The binder covers a patch of β-strands and connecting loops on an Hsp20/alpha crystallin family protein from Halobacteria. This surface mixes acidic side chains with small hydrophobic ones. The binder is an antibody Fv, and its heavy and light chains are each numbered sequentially rather than by an antibody convention. Every structure and every effect on binding described here is computed, not measured.

Target sequence: MQTPHQLRSAADEQEDVTITQREHEGETEVIVDFGPGVEASIDTVGDTAIVVAGDHQLEFEVPEGATEVTTNDGMLIIRG

Starting Fv: VH: QVQLVQSGAEVKKPGSSVKVSCKASGGSLSSSALSWVRQAPGQGLEYLGWISYVAGTARYNEKFKGRVTITADKSTSTAYMELSSLRSEDTAVYYCAREDTGGRLDDILEYWGQGTMVTVSS VL: DVVMTQSPLSLPVTLGQPASISCRSSQSSLRSNSDRSMYWFQQRPGQSPRRLIYKASNRDSGVPDRFSGSGSGTDFTLKISRVEAEDVGVYYCMQALNGSFTFGQGTKLEIK

Co-folded model of the target and the binder:
Amino acid sequence: MQTPHQLRSAADEQEDVTITQREHEGETEVIVDFGPGVEASIDTVGDTAIVVAGDHQLEFEVPEGATEVTTNDGMLIIRG
Amino acid sequence: QVQLVQSGAEVKKPGSSVKVSCKASGGSLSSSALSWVRQAPGQGLEYLGWISYVAGTARYNEKFKGRVTITADKSTSTAYMELSSLRSEDTAVYYCAREDTGGRLDDILEYWGQGTMVTVSS
Amino acid sequence: DVVMTQSPLSLPVTLGQPASISCRSSQSSLRSNSDRSMYWFQQRPGQSPRRLIYKASNRDSGVPDRFSGSGSGTDFTLKISRVEAEDVGVYYCMQALNGSFTFGQGTKLEIK
Repeated sequence: MQTPHQLRSAADEQEDVTITQREHEGETEVIVDFGPGVEASIDTVGDTAIVVAGDHQLEFEVPEGATEVTTNDGMLIIRG
Repeated sequence: QVQLVQSGAEVKKPGSSVKVSCKASGGSLSSSALSWVRQAPGQGLEYLGWISYVAGTARYNEKFKGRVTITADKSTSTAYMELSSLRSEDTAVYYCAREDTGGRLDDILEYWGQGTMVTVSS
Repeated sequence: DVVMTQSPLSLPVTLGQPASISCRSSQSSLRSNSDRSMYWFQQRPGQSPRRLIYKASNRDSGVPDRFSGSGSGTDFTLKISRVEAEDVGVYYCMQALNGSFTFGQGTKLEIK
């Protein structure tokens, strides 16, 4: 599972946006942290997702192999 | 479960506009997108566009070339579809549709409204 | 743009006999998720469409097990193992790809 380009670009352009990728028991987890004091919200329509967190609004293609896309506080979490 | 109730039937003249409403209840409305689909008499289904409630932005089928505008009012859980410069071929039943929960990767067009007949005649 | 082609467009069937509806997409999703982009809908006379199958082969809740979906790449099939009177209506395939939805022309199933 690869991190969507749109999310990687946001992390490269903004110091308060960070991406962590980790593996656990054959599952990949991509975590996008949008910084302190924000909440993340997400909509999905088919293979298209839109995340809103504070001043960030990003549309991205859900990665191939992803099984779950969720939010927790200021974080977007993609598992697969 | 999610219920979608649409505004009533309309008869319009060519060149005018129509605005159809879709009020949602049940389920998680704030984390969901809503789509619009139409069906001309005796014809198939045709996608118009969708709106993201979290972003407040819409995406459209390019075939309609800016004639369609989709909006939402979160405070009333109501989405709207407006079609301008009406032609006789725009005579159709207009449906809204959505999924029950946001964030799911596979739940599009799960729930449908009852449809709104729009008749364009001179 | 994607074009979805259904076959046949008219399907008269004897009660209790099987029925099969094919759907071909002009655009292959070359990824492993091509199956995941395909959906099937049923529209009974005078009613709103109802989703039957999501992601090519998964039945929605309340859909009888006589309905099944299959296929991959550009070719997809909806099968009804034994047609019942309540199955009369129009069946649509749909591909959800690139944030857009494309429906097939529909297949009208009738009891002969």

At the start, heavy Ser32, Ser52, Tyr53 and Val54 hydrogen-bond to target Asp43, while heavy Trp50, heavy Ile108 and light Phe101 surround target Val45. Heavy Arg59 pairs with target Glu59, and heavy Leu105 lies against target Val62 and residues 66 to 69. The light chain reaches the loops bearing target Asp47 and Glu64. Each trial modifies the current lead, initially this design, and is compared with it.

The first trial changes light Arg31 to Lys, and computed binding holds steady. Both side chains rest against target Glu64 from CDR-L1, and lysine adds a salt bridge to target Glu61. The new ion pair brings no evident advantage, so arginine stays.

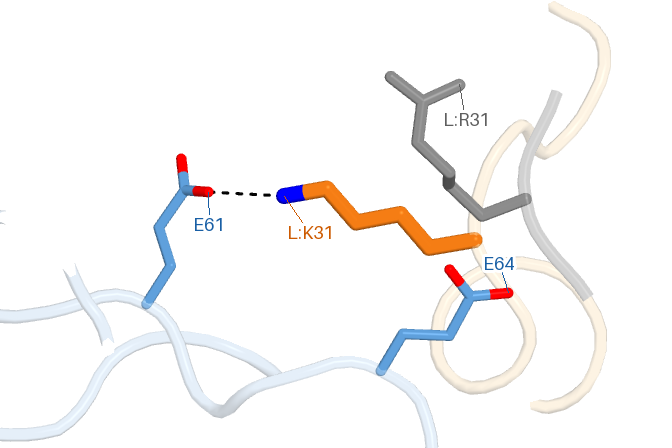
Light Arg31 to Lys beside target Glu61 and Glu64, with the old side chain gray, the new one orange and target residues blue. Only one of the repeated predictions is pictured each time, with dashes for its possible hydrogen bonds; the description keeps to bonds found in a majority of the models.

Combining heavy Arg104 to Asp with light Ser32 to Arg leaves computed binding about the same. Heavy residue 104 bonds to target Thr44 through its backbone, which may explain why a charge reversal is tolerated. Light residue 32 keeps its backbone bond to target Glu64 and trades a side-chain bond for packing. Neither replacement is retained.

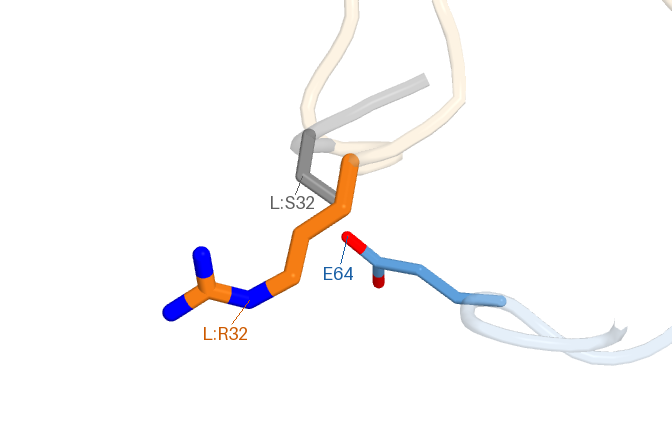
Light Ser32 to Arg beside target Glu64.

With heavy Asp106 to Tyr, computed binding goes up sharply. The aspartate in CDR-H3 has no stable partner, whereas tyrosine lies against target Gly46 and Asp47 and makes a main-chain hydrogen bond with that glycine. The gain plausibly reflects both added packing and the removal of a negative charge near an acidic loop. This variant becomes the current lead.

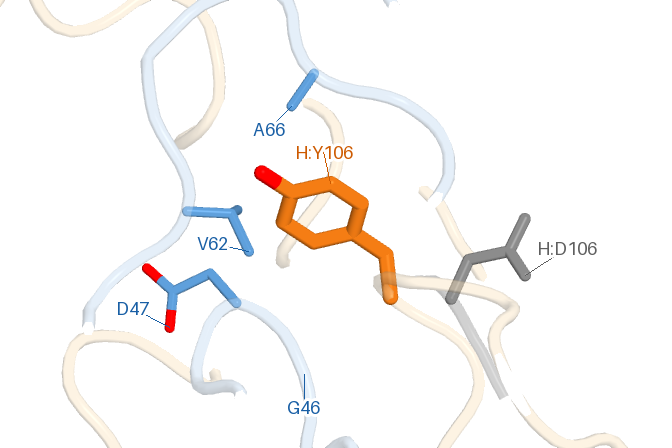
Heavy Asp106 to Tyr with target Gly46, Asp47, Val62 and Ala66.

Light Ala56 to Gly and light Ala96 to Asp together send computed binding far down. Light residue 56, in CDR-L2, has no lasting target contact in either form. In CDR-L3, the new aspartate grazes target Gly46 and Asp47, and light Asn98 loses its backbone bond to the latter. A disturbance of this loop may contribute, but the replacements are not tested separately.

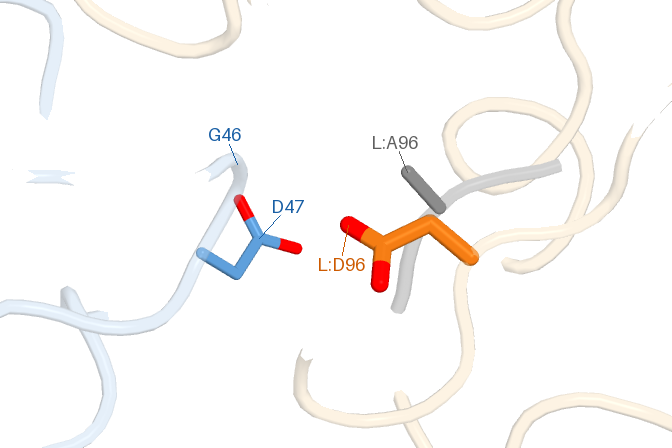
Light Ala96 to Asp near target Gly46 and Asp47.

When light Leu97 is changed to Asp, computed binding goes down. Leucine only brushes target Asp47, so little direct packing is at stake. Its replacement puts one carboxylate close to another, making repulsion the likely cost.

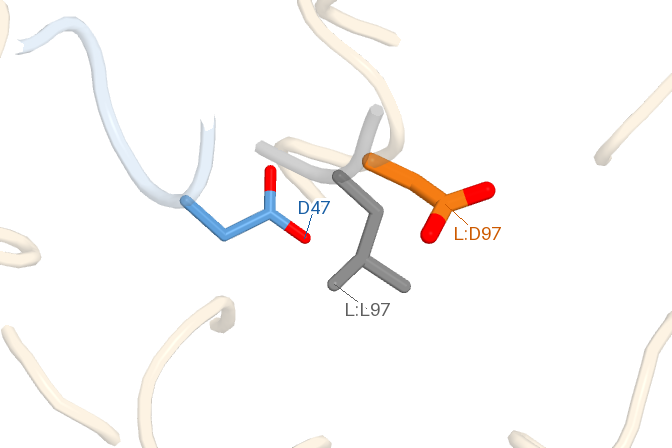
Light Leu97 to Asp beside target Asp47.

The next trial pairs light Asp35 to Asn with light Ala96 to Asp, and computed binding goes down. Light residue 35 engages the target neither before nor after. Light Asp96 sits near the like charge of target Asp47, and backbone bonds from light Asn98 and Gly99 to target Asp47 and Thr48 disappear. Those losses may matter in this setting, although the asparagine could also contribute.

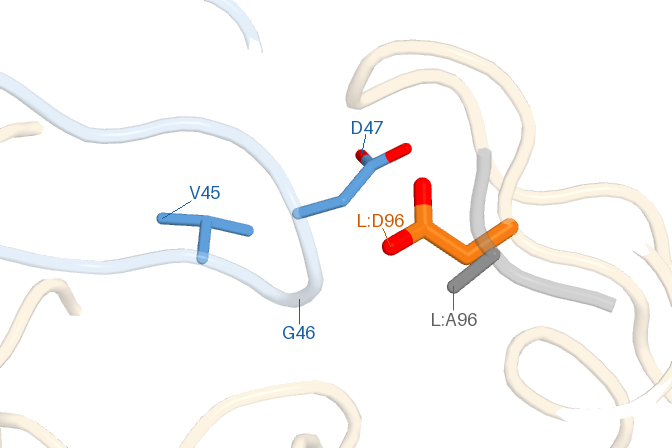
Light Ala96 to Asp with target Val45, Gly46 and Asp47.

For heavy Leu109 to Lys together with light Ala56 to Gly, computed binding goes up, and both enter the current lead. Neither position holds a steady target contact, but the interface shifts elsewhere. Heavy Ala33 gains a main-chain bond with target Thr44 and packing against Val45, while heavy Leu105 gains a main-chain bond with target Thr67. Some packing by heavy Ser52 and Leu105 is lost. The benefit appears indirect and cannot be assigned to either replacement.

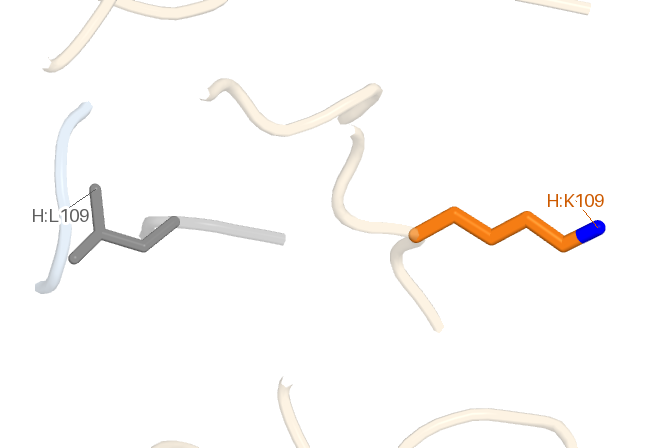
Heavy Leu109 to Lys, with the old binder laid onto the new pose and no target residue near enough to draw.

Changing light Ser32 to Gly makes no appreciable difference to computed binding. The serine's hydrogen bond to target Glu64 gives way to a glancing contact, suggesting that this bond contributes little. The current lead keeps serine.

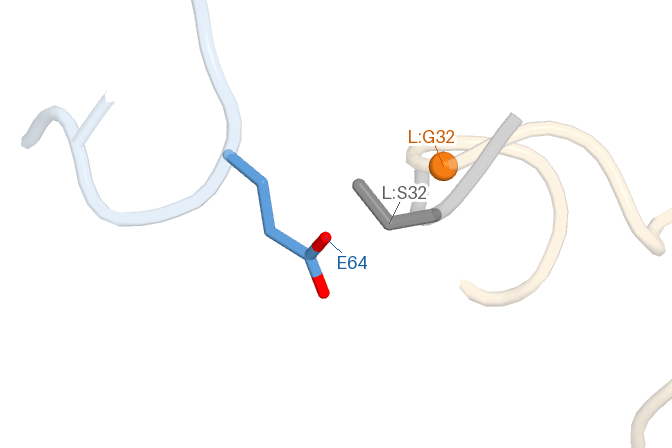
Light Ser32 to Gly beside target Glu64.

When heavy Ala33 to Tyr accompanies heavy Arg59 to Phe, computed binding goes down steeply. Tyrosine touches target Thr44 and Val45 but lacks alanine's main-chain bond, and phenylalanine gives up the salt bridge to target Glu59. The bond between heavy Leu105 and target Thr67 also vanishes. Crowding at the strand and loss of charge pairing are both plausible causes.

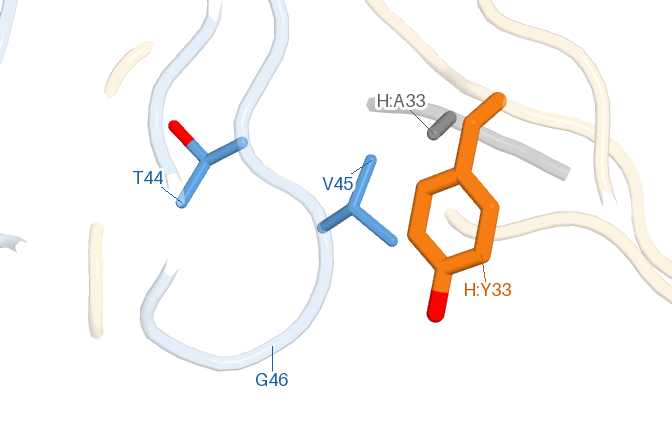
Heavy Ala33 to Tyr with target Thr44, Val45 and Gly46.

Two CDR-H1 replacements, heavy Ser30 to Asn and heavy Ser32 to Gly, bring computed binding down. The first position has no stable target partner in either form. At the second, glycine preserves the backbone bond to target Asp43 but has no hydroxyl to bond with the backbone of Thr44. That loss, or greater loop flexibility, could account for the decline.

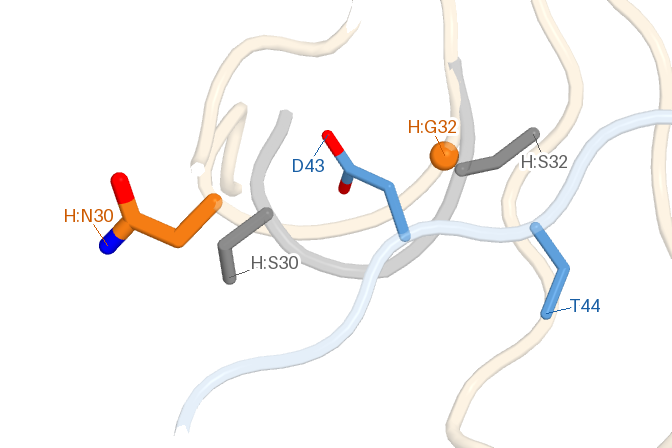
Heavy Ser32 to Gly and Ser30 to Asn with target Asp43 and Thr44.

With heavy Val54 to Ile and light Phe101 to Met, computed binding goes down. Isoleucine keeps valine's contacts with target Ser41, Ile42, Asp43 and Val52, though nearby heavy Ser52 shifts its packing from target Ile50 to Asp43. Methionine still meets target Val45 but no longer Gly46. Either replacement may worsen the fit despite remaining hydrophobic.

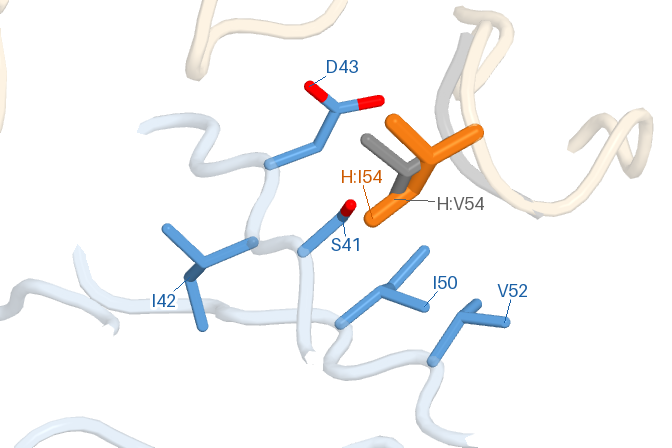
Heavy Val54 to Ile among target Ser41, Ile42, Asp43, Ile50 and Val52.

Heavy Val54 to Phe, made alone, also takes computed binding down. The ring retains contact with target residues 41 to 43 but loses Val52, and heavy Ser52 again leaves target Ile50. This site seems to suit compact valine better than a larger side chain.

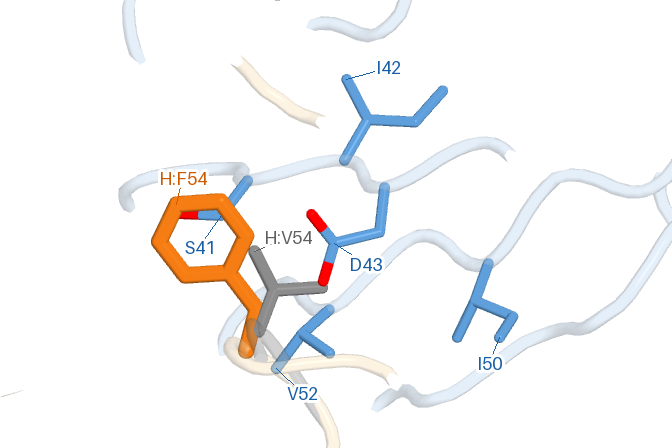
Heavy Val54 to Phe among target Ser41, Ile42, Asp43, Ile50 and Val52.

In the trial joining heavy Ser32 to Gly with heavy Tyr106 to Asp, computed binding goes down. The serine's bond to the target Thr44 backbone is lost again. Tyrosine, which in the current lead rests on target Thr67, gives way to an aspartate that scarcely reaches it, and light Arg36 loses its salt bridge to target Asp47. The result agrees with earlier trials at both positions without separating their effects.

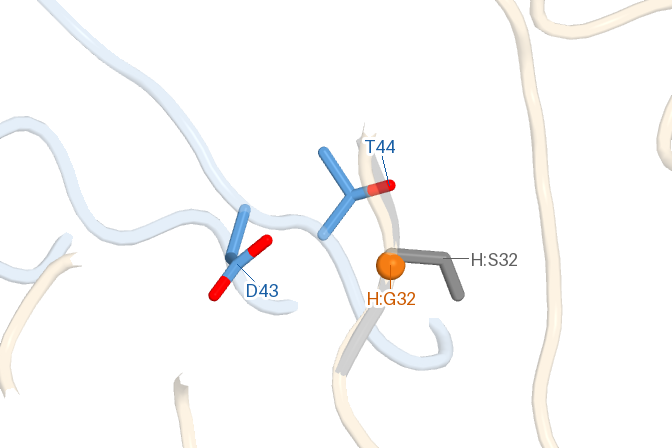
Heavy Ser32 to Gly beside target Asp43 and Thr44.

Heavy Ala33 to Lys, combined with light Arg31 to Asn, drives computed binding down by a wide margin. Lysine touches target Val45 but, like tyrosine before it, forfeits the main-chain bond with Thr44. Asparagine loses only a faint contact with target Glu61, while light Lys55 releases target Gly46 and Asp47. The parallel with tyrosine suggests limited room at heavy position 33, though neither trial isolates it.

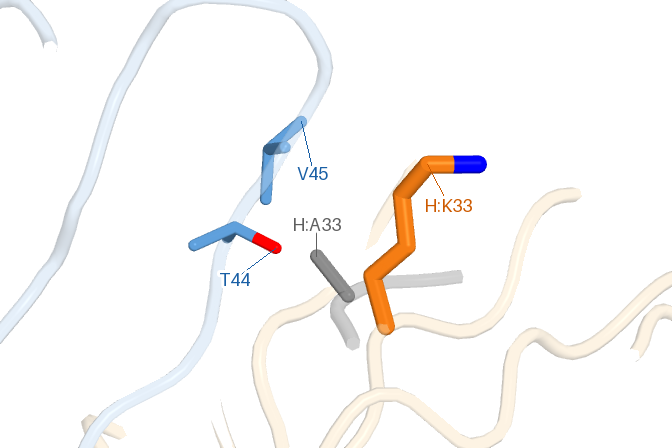
Heavy Ala33 to Lys beside target Thr44 and Val45.

On changing heavy Gly103 to Leu, computed binding goes down greatly. This CDR-H3 glycine pairs its backbone with that of target Val69, whereas leucine lies against target Thr70 and loses the bond. Glycine probably permits a close approach or backbone shape for which added hydrophobic contact cannot compensate.

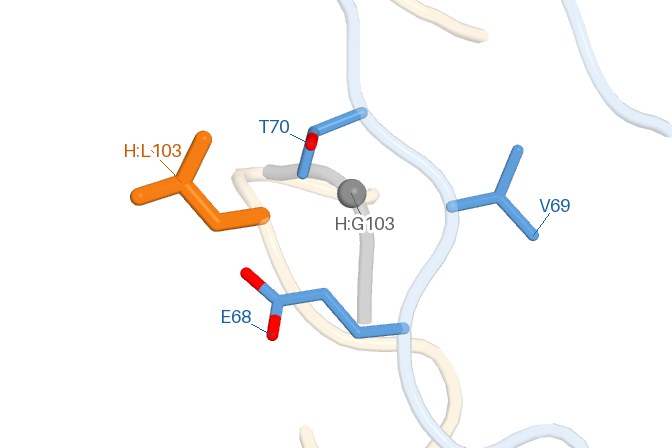
Heavy Gly103 to Leu with target Glu68, Val69 and Thr70.

The CDR-H2 replacement heavy Tyr53 to His moves computed binding down. Histidine keeps the backbone bond to target Asp43 and adds a side-chain bond to it, so the contacts do not explain the decline.

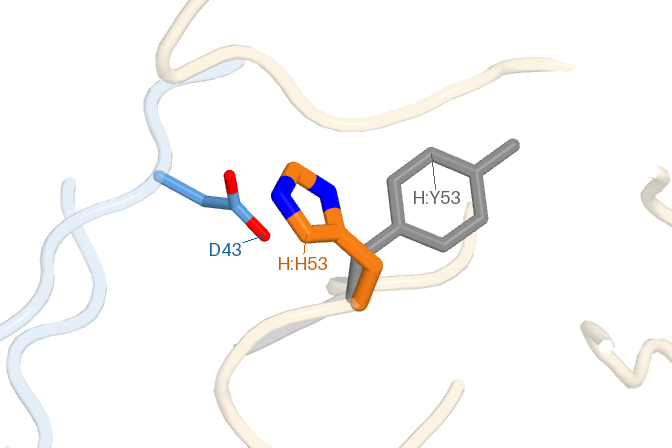
Heavy Tyr53 to His beside target Asp43.

When heavy Ser31 to Asn is made with light Ala96 to Asp, computed binding goes up, and both are carried forward. Where serine merely skims target residues 42 to 44, asparagine bonds to the backbone of target Ile42 and uses its own backbone to bond with Thr44. Light Asp96 now bonds to the backbone of target Asp47 despite their like charges, while light Lys55 loses its links to that loop. Since light Asp96 also appears in two unfavorable pairs, the asparagine is a plausible source of the gain, but the aspartate's contacts have changed too and the credit remains unresolved.

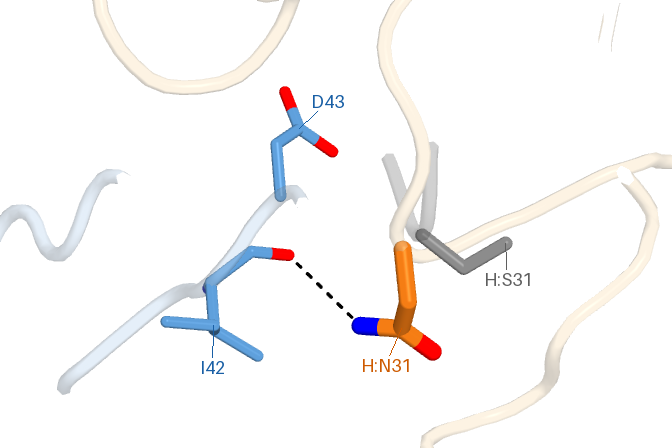
Heavy Ser31 to Asn beside target Ile42 and Asp43.

With heavy Thr101 to Gln and light Asp96 to Asn, computed binding goes down sharply. Glutamine turns a marginal contact with target Thr44 into a hydrogen bond, and light Asn96 bonds to target Thr48 instead of the Asp47 backbone. Light Lys55 regains its salt bridge, but heavy Asn31 loses its bond to target Ile42. The lost bonds to the target backbone may outweigh the new contacts and the relief of repulsion.

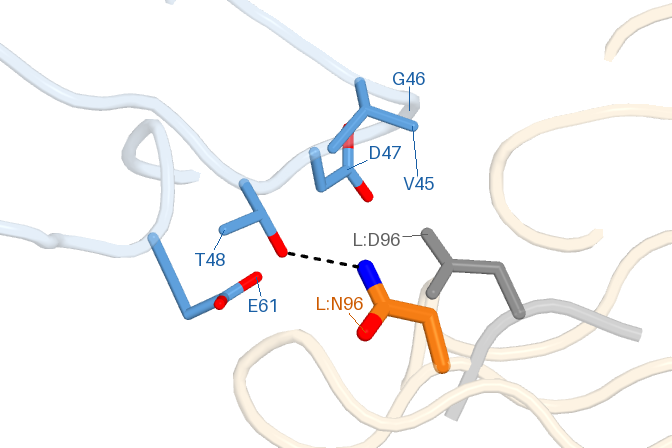
Light Asp96 to Asn with target Val45, Gly46, Asp47, Thr48 and Glu61.

The best design overall thus carries heavy Ser31 to Asn, Asp106 to Tyr and Leu109 to Lys, with light Ala56 to Gly and Ala96 to Asp. Its computed binding is far above that of the start, and its interface is predicted with confidence.

Final Fv: VH: QVQLVQSGAEVKKPGSSVKVSCKASGGSLSNSALSWVRQAPGQGLEYLGWISYVAGTARYNEKFKGRVTITADKSTSTAYMELSSLRSEDTAVYYCAREDTGGRLYDIKEYWGQGTMVTVSS VL: DVVMTQSPLSLPVTLGQPASISCRSSQSSLRSNSDRSMYWFQQRPGQSPRRLIYKGSNRDSGVPDRFSGSGSGTDFTLKISRVEAEDVGVYYCMQDLNGSFTFGQGTKLEIK

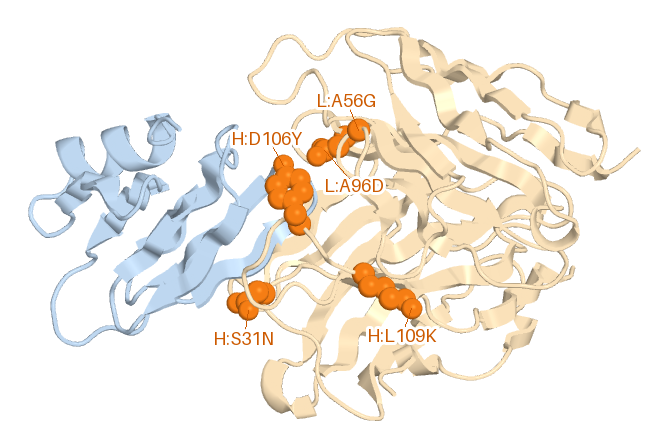
The final complex, with the target pale blue, the binder pale orange and side chains that differ from the start as orange spheres.

The predictions favor a binder that hydrogen-bonds to the target backbone at Ile42, Thr44, Thr67 and Val69. Heavy Asn31, Ala33, Gly103 and Leu105 supply these bonds, with small residues apparently preferred at heavy positions 33 and 103. Around target Asp43, the favored arrangement keeps heavy Ser32, Ser52, Tyr53 and a compact Val54. Aromatic heavy Trp50 and light Phe101 cover target Val45, and tyrosine is strongly preferred to aspartate at heavy position 106. Heavy Arg59 and light Arg36 offer positive partners to target Glu59 and Asp47.

The predictions disfavor extra bulk where the backbones meet, and new side-chain contacts that come at the expense of backbone bonds. They also generally disfavor carboxylates near target Asp47, although light Asp96 is accommodated in a design where it bonds to that residue's backbone.